An arginine on a helix, with a tryptophan beside it and a tyrosine one turn along, marks this site on the N-terminal Ras-GEF domain of Ras guanine nucleotide exchange factor Q from Dictyostelium discoideum. Our binder is an antibody Fv. Every structure and every change in binding here is computed, not measured.

The target: DKDEVIAGERDKIIGLFTDISKVTGTQFLEEFLFTYHYYMTSVDLLENLKGRFNNPLMDQAAQSISILEENHDKVKIEQLSTHIRLRVINVIKKWIENHGYAFATDINLYQMLVDFIDGDVMSFSQRWGQYLKKAINDSG

The starting binder: VH: QITLKESGPTLVKPTQTLTLTCTVSGFSLTSYDVHWIRQPPGKALEWLGVIFSNGLRAYNAAFMSRLTITKDNSKNQVVLTMNNMDPVDTATYYCAREDPDTFSLDYWGQGTLVTVSS VL: DIQMTQSPSSLSASVGDRVTITCKASQDISKRLAWYQQKPGKAPKLLIYDASTRYTGVPDRFSGSGYGTDFTFTISSLQPEDIATYFCQQYYISEETFGQGTKLEIK

A model of the two together, with the target as the first chain:
């Protein structure tokens, strides 16, 4: 049951933490960050988070998005996209601050993270880009 | 000198839309995030939302359906719009600047009391 | 959705007393906590950020400490002008939240 969900549903697990409509408790996120290596590599996790950040509405039903666009509710689309990106940032923040051993021992992963922060995150929010850069430096 | 000042109506009837303007001076809205916070009389501060320096927005989930924050960088104005006002929305409304280096709200406006009643 | 709980909700103390106010976060917020002073009829004023760093111009009698979920604000020697309500605030996530406030009175 738990093992079946874990083995087959990696992309859905990332969706649970980043979807505005699904609230996962803080303890579940912490448990996942302790145990994700049973399901995926650290590079896989980072690439999935980057993918979600760059296409935040990917897991929304196409019909729901089309209805919002037809109703000219572009503000709600922007708000949903922004909140999903902020949730991805929260996962990365917890990973760096509380589970950051992988970044200390894998220079390729570390460089991938720095590149993502300096590029995509900083372009989205200067505040959160600067926060994550400080978090990396503080954990060193 | 850095200042923020809220302006708009002080009395609104139930169901009406509130529009408040925060006029800033001494800093650029293209470089700083601006927050809206309210405080019902005798109660805790309640965060409403933020408009980022690049124009993106994040809102308190409880207000997301009726809240809009916009800005005009050239006029140094940040605008709060809140639909379907109710007497429980009576509060002092503040705008505040976030320092991008410390992430704290280092400058606040004086606030404007908005009363919602018939 | 990070809830901030302050304790106590009010207190009275004498000039010269040491005053301690606590703030507890519902989840780990690292050091990302600020303390504000709000005098009656006025806007909040930033005193402490990052749990323990005094904002520019804030007197030495104000200090803060803490990390994670448990934070403390201290006034080392209470002065008459310190009558105010004091608020903690987390900025660990963009949906920021404030404590309910602690009203400080002088007796």
């Amino acid at each position: 049951d738990k093992d079946e969900v874990i083995a087959g549903e990696r992309d859905k697990i990332i969706g649970l933490f980043t979807d505005i409509s699904k609230v996962t408790g803080t303890q579940f996120l912490e448990e996942f960050l302790f145990t994700y290596h049973y399901y995926m590599t650290s590079v896989d996790l980072l690439e999935n988070l980057k993918g979600r950040f760059n296409n935040p509405l990917m897991d929304q039903a196409a019909q729901s998005i089309s209805i919002l666009e037809e109703n000219h509710d572009k503000v709600k689309i922007e708000q949903l996209s922004t909140h999903i990106r902020l949730r991805v940032i929260n996962v990365i923040k917890k990973w760096i601050e509380n589970h950051g051993y992988a970044f200390a021992t894998d220079i390729n992963l570390y460089q991938m993270l720095v590149d993502f922060i300096d590029g995509d995150v900083m372009s989205f929010s200067q505040r959160w880009g600067q926060y994550l850069k400080k978090a990396i430096n503080d954990s060193g | 000198q850095i200042t923020l000042k809220e302006s708009g109506p002080t009395l609104v009837k139930p169901t009406q839309t509130l529009t408040l303007t925060c006029t800033v001076s001494g800093f650029s809205l293209t470089s700083y995030d601006v927050h809206w916070i309210r405080q019902p009389p005798g109660k805790a501060l309640e965060w409403l939302g933020v408009i980022f320096s690049n124009g993106l927005r994040a809102y308190n989930a409880a207000f997301m359906s009726r809240l809009t924050i916009t800005k005009d960088n050239s006029k140094n104005q940040v605008v709060l719009t809140m639909n379907n006002m109710d007497p429980v929305d009576t509060a002092t409304y503040y705008c505040a600047r976030e320092d991008p280096d410390t992430f704290s709200l280092d400058y606040w406006g004086q606030g404007t009391l908005v009363t919602v009643s018939s | 959705d990070i809830q901030m709980t302050q304790s106590p909700s009010s207190l009275s103390a004498s000039v010269g007393d040491r005053v301690t106010i606590t703030c507890k976060a519902s989840q780990d917020i690292s050091k990302r906590l600020a303390w504000y002073q709000q005098k009656p009829g006025k806007a909040p004023k930033l005193l402490i950020y990052d749990a323990s760093t005094r904002y520019t111009g804030v007197p030495d009698r104000f200090s803060g400490s803490g990390y994670g979920t448990d934070f403390t604000f201290t006034i080392s020697s209470l002065q008459p002008e310190d009558i105010a309500t004091y608020f903690c605030q987390q900025y660990y996530i963009s949906e920021e939240t404030f404590g309910q406030g602690t009203k400080l009175e002088i007796k």

Binder residues carry H: or L: for the heavy or light chain, numbered sequentially along each; target residues have no prefix. Each step is compared with the working design, the best so far.

Q: The backbone of H:Asp101 hydrogen-bonds to Lys134, while L:Ser94 rests against Leu86 and hydrogen-bonds to Trp128. True or false: H:D101K/L:S94G boosts affinity?

A: False; predicted affinity falls sharply, and the binder has no reliable placement. Lysine may be repelled by Lys134, or glycine may loosen its loop, but we cannot separate the two.

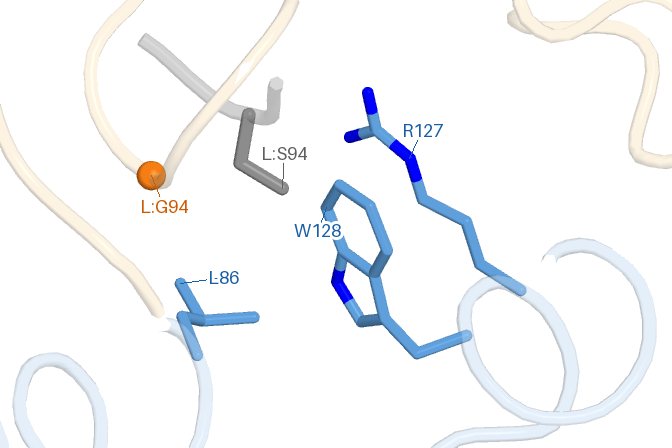
L:S94G is shown with the old side chain in gray, the new residue in orange, and target Leu86, Arg127 and Trp128 in blue. Here and below, any dashes link polar atoms that lie close in one sampled model; the text follows the consensus of the predictions, so the two can differ.

Q: H:Arg57 forms a salt bridge with Glu78, and L:Ser94 meets Leu86 and Trp128. Would H:R57K/L:S94T make the binder better?

A: Probably not; it looks far worse. Both mutations are conservative, yet the modelled complex is too uncertain for its contacts to explain why.

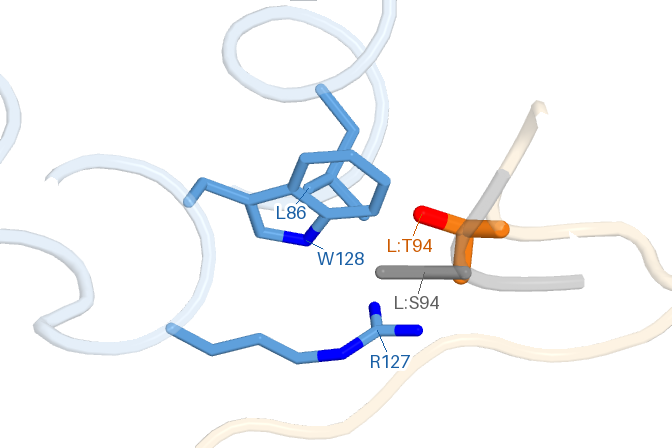
L:S94T beside target Leu86, Arg127 and Trp128.

Q: H:Glu98 pairs with Arg127; L:Tyr92 lies against Lys93 and Tyr131 and hydrogen-bonds to Glu97. Briefly, what does H:E98Q/L:Y92W do to binding?

A: It is predicted to impair it severely, leaving no dependable binding mode. The lost charge, the bulkier ring or both could be responsible.

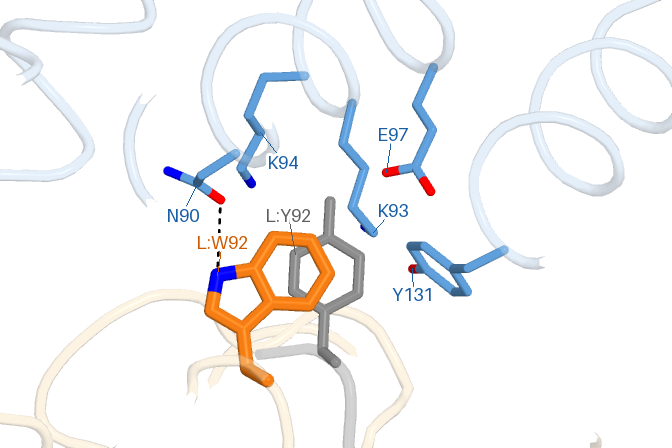
L:Y92W among target Lys93, Lys94, Glu97 and Tyr131.

Q: In CDR-H2, H:Asn54 hydrogen-bonds to the backbone of Phe124. Is binding better or worse after H:N54L?

A: Much worse in the prediction, with the docking now uncertain. Leucine is similar in size, but its side chain cannot hydrogen-bond, suggesting that the amide helps anchor this loop.

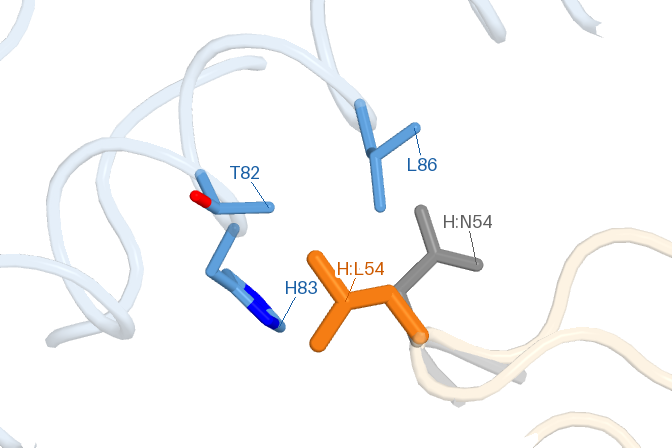
H:N54L with target Thr82, His83 and Leu86, the old binder laid onto the new pose.

Q: Return to L:Tyr92, touching Lys93, Glu97 and Tyr131. Is L:Y92D predicted to improve on the working design?

A: No, they are roughly equal, so tyrosine stays. Aspartate keeps the backbone bond to Lys93, forms salt bridges with Lys93 and Lys94, and hydrogen-bonds to Tyr131. Repulsion from nearby Glu97 and lost ring packing may cancel those gains.

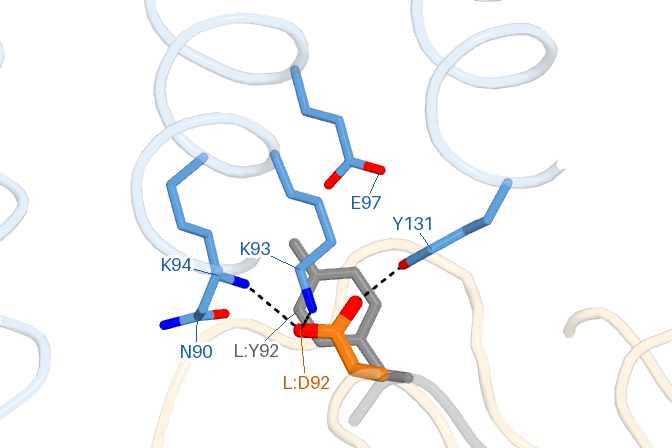
L:Y92D with target Lys93, Lys94, Glu97 and Tyr131.

Q: H:Asp101 reaches Lys134 through its backbone, and L:Glu96 forms a salt bridge with Arg127. Does H:D101K/L:E96A weaken the hold?

A: Yes, the modelled hold is greatly reduced, and no clear pose emerges. Removing acids near these basic residues is a plausible cause, though neither mutation is tested alone.

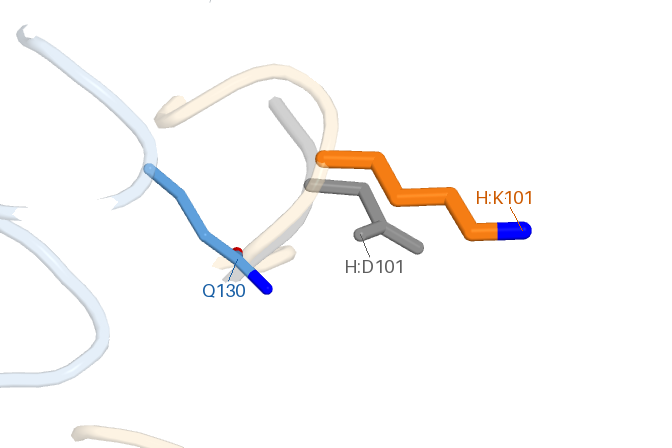
H:D101K near target Gln130.

Q: H:Glu98, in CDR-H3, leans on Arg127 and pairs with its charge. True or false: H:E98D raises affinity?

A: True, predicted affinity goes up, and the mutation joins the working design. Aspartate preserves those contacts, while new backbone hydrogen bonds link H:Phe103 to Arg127 and H:Tyr59 to Gln79. The shorter acid may let the heavy chain settle better, although light-chain bonds to Glu97 and Trp128 disappear.

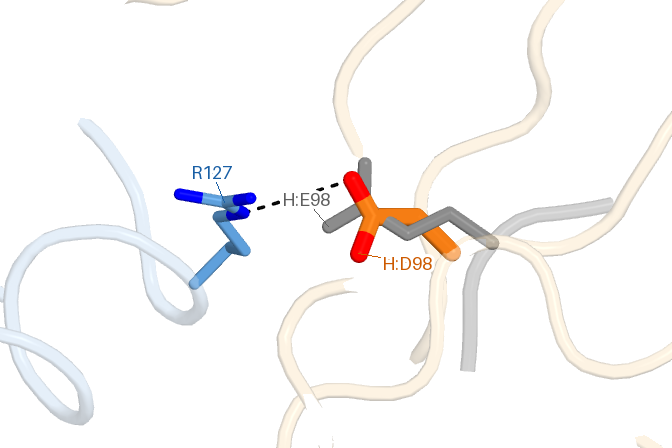
H:E98D facing target Arg127.

Q: H:Phe103 nestles among Arg127, Gln130, Tyr131 and Lys134, and L:Ser94 touches Leu86 and Trp128. Would H:F103Y/L:S94Y make the binder better?

A: Probably, yes; the prediction improves and both are carried forward. H:Tyr103 loses Gln130, whereas L:Tyr94 adds Arg127 to the serine's neighbours. Its ring may fill that space better, but this step cannot apportion the credit.

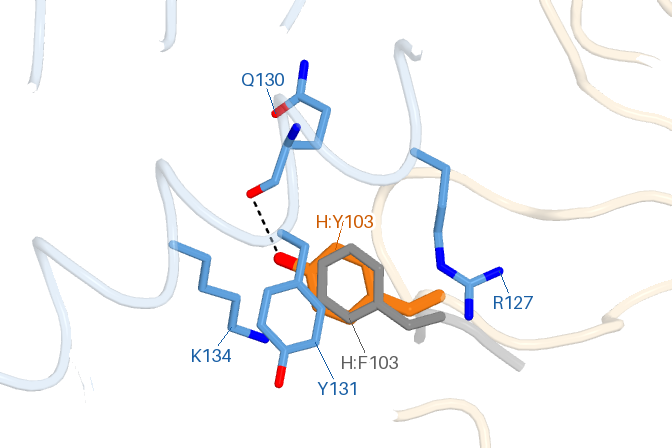
H:F103Y among target Arg127, Gln130, Tyr131 and Lys134.

Q: H:Arg57 pairs with Glu78 and makes a backbone hydrogen bond to Gln79. Better or worse after H:R57K?

A: Far worse, as modelled. Lysine loses both interactions and only grazes Gln79 and Thr82. In these surroundings, the same charge apparently cannot replace arginine's reach and geometry.

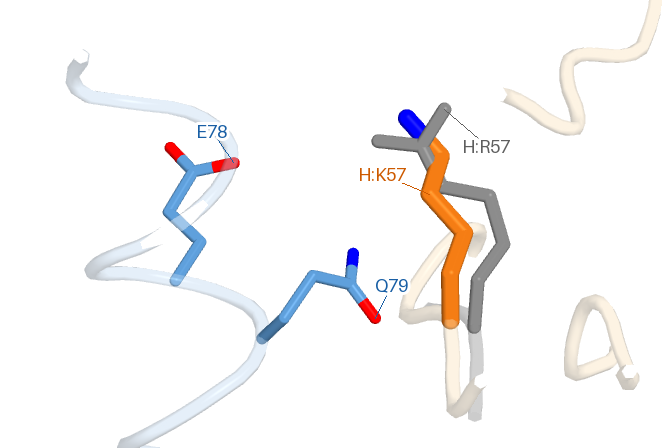
H:R57K beside target Glu78 and Gln79.

Q: H:Phe52 lies against Phe124 and Ser125, while H:Arg57 holds Glu78 and Gln79. Is H:F52E/H:R57K predicted to be an improvement?

A: Yes, and both enter the working design. H:Glu52 hydrogen-bonds to Ser125 and the backbone of Gln126; H:Lys57 keeps the Gln79 bond without the salt bridge. Since H:R57K alone does harm, the rescue points to glutamate, which probably suits this polar start of a helix better than a nonpolar ring does.

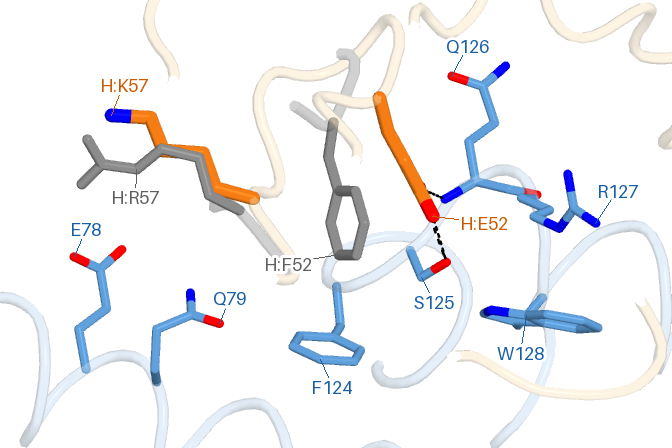
H:F52E/H:R57K with target Glu78, Gln79, Phe124, Ser125 and Gln126.

Q: H:Tyr103 rests on Arg127 and Tyr131, and L:Ile93 on Asn90. Does H:Y103F/L:I93T reduce the hold?

A: Yes, the computed hold is weaker. Phenylalanine keeps the tyrosine's contacts and adds Gln130, but threonine leaves Asn90 and merely brushes Lys93 and Trp128. Lost isoleucine packing seems the likelier cause.

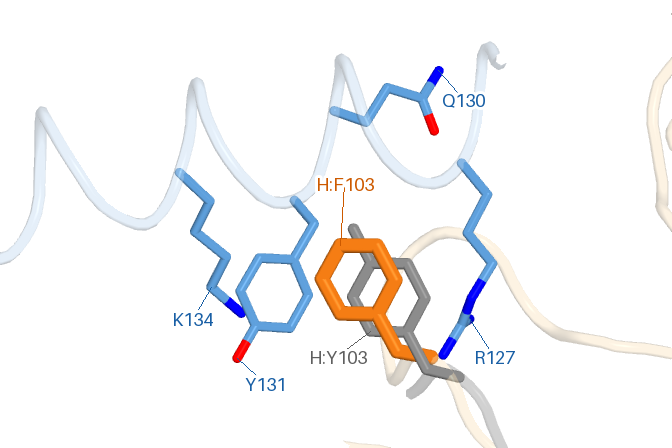
H:Y103F against target Arg127, Gln130, Tyr131 and Lys134.

Q: H:Leu56 touches Phe124 and Ser125; L:Tyr92 now spans Lys93, Lys94, Glu97 and Tyr131. True or false: H:L56F/L:Y92D boosts affinity?

A: False; predicted affinity goes down. Phenylalanine also reaches Thr82 and Leu86, but the bonds from H:Asn54 to Phe124 and H:Lys57 to Gln79 vanish. Aspartate pairs with both lysines while giving up Glu97 and Tyr131. A displaced CDR-H2, lost tyrosine packing or both may explain the decline.

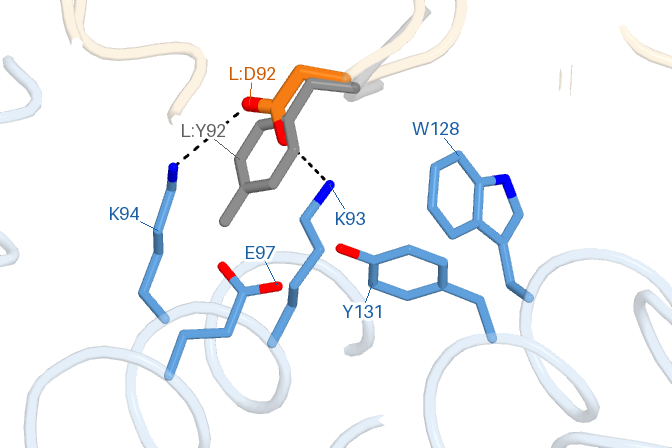
L:Y92D near target Lys93, Lys94, Glu97 and Tyr131.

Q: H:Tyr103 contacts Arg127 and Tyr131. Briefly, what about H:Y103F on its own?

A: Essentially no predicted effect, so tyrosine remains. Phenylalanine makes the same contacts, and the hydroxyl appears dispensable. That points to L:I93T for the earlier loss and, more tentatively, to L:S94Y for the earlier gain.

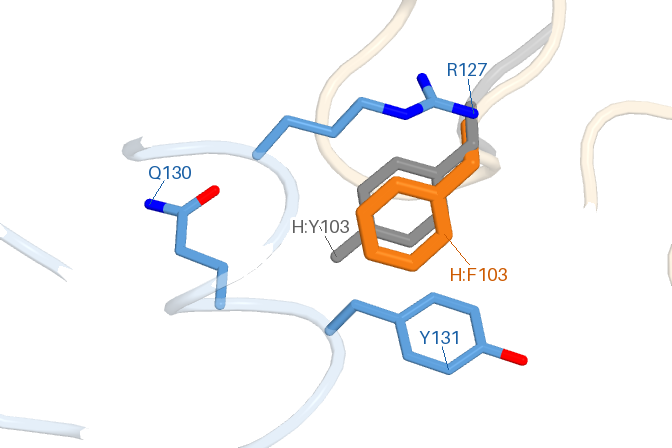
H:Y103F with target Arg127, Gln130 and Tyr131.

Q: H:Asp98 forms a salt bridge with Arg127, and H:Tyr103 lies on Arg127 and Tyr131. Better or worse after H:D98E/H:Y103F?

A: Neither; binding is expected to be similar, and the working design stands. Glutamate keeps the bridge and adds packing, while phenylalanine gains Gln130 but loses the backbone bond to Arg127. Aspartate's earlier advantage seems to depend on its surroundings.

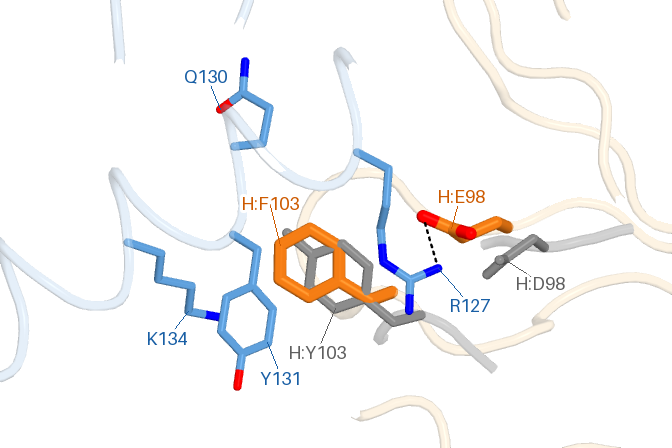
H:D98E/H:Y103F beside target Arg127, Gln130, Tyr131 and Lys134.

Q: In CDR-L3, L:Tyr92 covers Lys93, Lys94, Glu97 and Tyr131, and L:Tyr94 covers Leu86, Arg127 and Trp128. Is L:Y92N/L:Y94D predicted to improve on the working design?

A: No, it is a setback. Asparagine offers only a hydrogen bond to Lys93. Aspartate bonds to His83 and still touches Leu86, but leaves Arg127 and Trp128. Small polar groups probably cannot replace both rings at once.

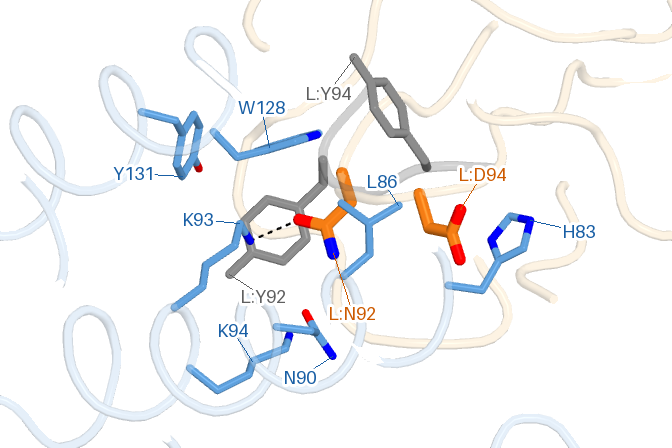
L:Y92N/L:Y94D with target His83, Leu86, Lys93, Trp128 and Tyr131.

Q: H:Tyr103 meets Arg127 and Tyr131, while L:Arg32 lies along Tyr131 and hydrogen-bonds to it. Does H:Y103N/L:R32W loosen the hold?

A: No, the predicted hold is about the same, and neither is adopted. Tryptophan reproduces the arginine's contacts. Asparagine leaves Tyr131 but hydrogen-bonds to Arg127, perhaps offsetting the accompanying loss of the H:Asp98 salt bridge.

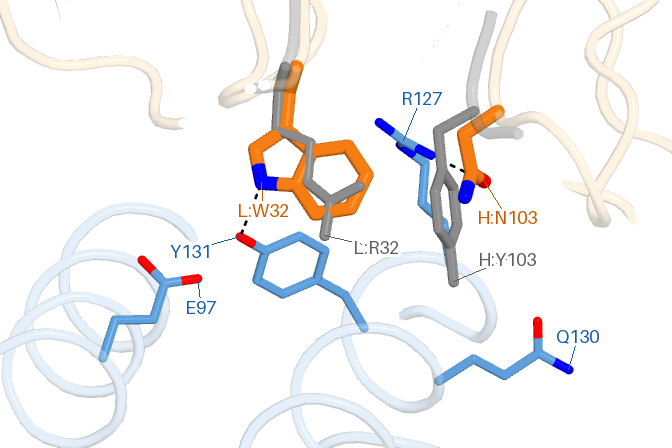
H:Y103N/L:R32W among target Glu97, Arg127, Gln130 and Tyr131.

Q: L:Tyr94 sits against Leu86, Arg127 and Trp128. True or false: L:Y94P increases affinity?

A: False; computed affinity drops. Proline retains Leu86 and Trp128 but misses Arg127, and H:Glu52 loses its bond to Gln126. Like the original serine, it probably lacks reach, and it may also constrain the loop.

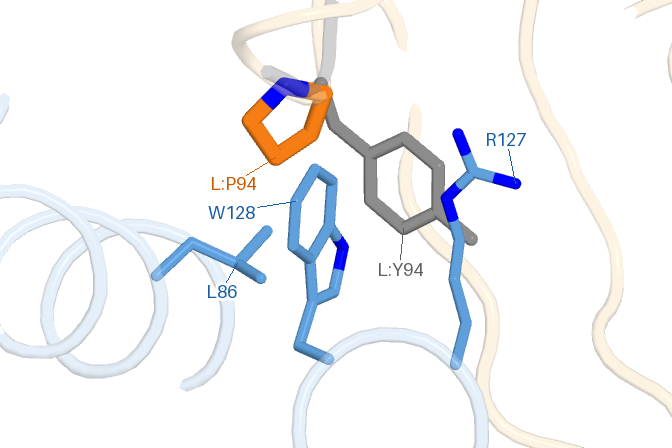
L:Y94P beside target Leu86, Arg127 and Trp128.

The best design therefore carries H:F52E/H:R57K/H:E98D/H:F103Y/L:S94Y. It is predicted to bind far better than the start, with a confidently modelled interface.

Its sequence: VH: QITLKESGPTLVKPTQTLTLTCTVSGFSLTSYDVHWIRQPPGKALEWLGVIESNGLKAYNAAFMSRLTITKDNSKNQVVLTMNNMDPVDTATYYCARDDPDTYSLDYWGQGTLVTVSS VL: DIQMTQSPSSLSASVGDRVTITCKASQDISKRLAWYQQKPGKAPKLLIYDASTRYTGVPDRFSGSGYGTDFTFTISSLQPEDIATYFCQQYYIYEETFGQGTKLEIK

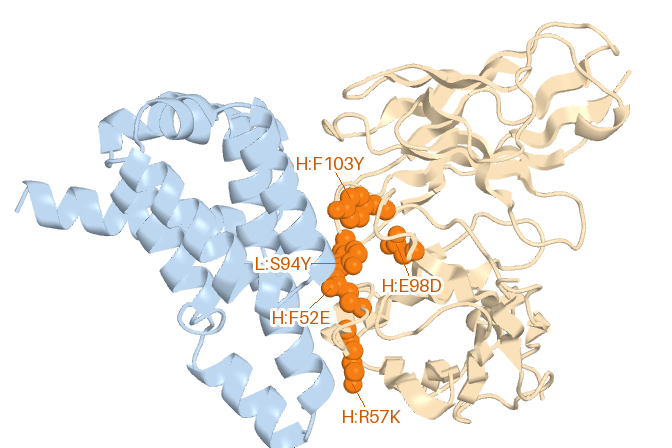
The whole final complex, with the target pale blue, the binder pale orange and the side chains that differ from the start as orange spheres.

What, then, does this target want? Around Arg127, the predictions favor acids and rings: H:Asp98 and L:Glu96 meet its charge, while L:Tyr94 spans Leu86, Arg127 and Trp128. Glutamate can also serve at H:98 in the later background. H:103 is forgiving, accepting phenylalanine or, alongside L:R32W, asparagine.

Along Phe124 to Gln126, they favor side chains that hydrogen-bond, H:Glu52 and H:Asn54, with H:Leu56 packed alongside. On the helix bearing Asn90 and Lys93, they favor the hydrophobic L:Ile93 and the broad L:Tyr92, although aspartate matches that tyrosine in the starting design.

They argue against leucine at H:54, lysine at H:57 without H:Glu52, and proline at L:94. From paired mutations, and so less certainly, they also warn against neutralizing the acids facing Arg127, putting lysine at H:101, and shrinking the side chains at L:93 and L:94.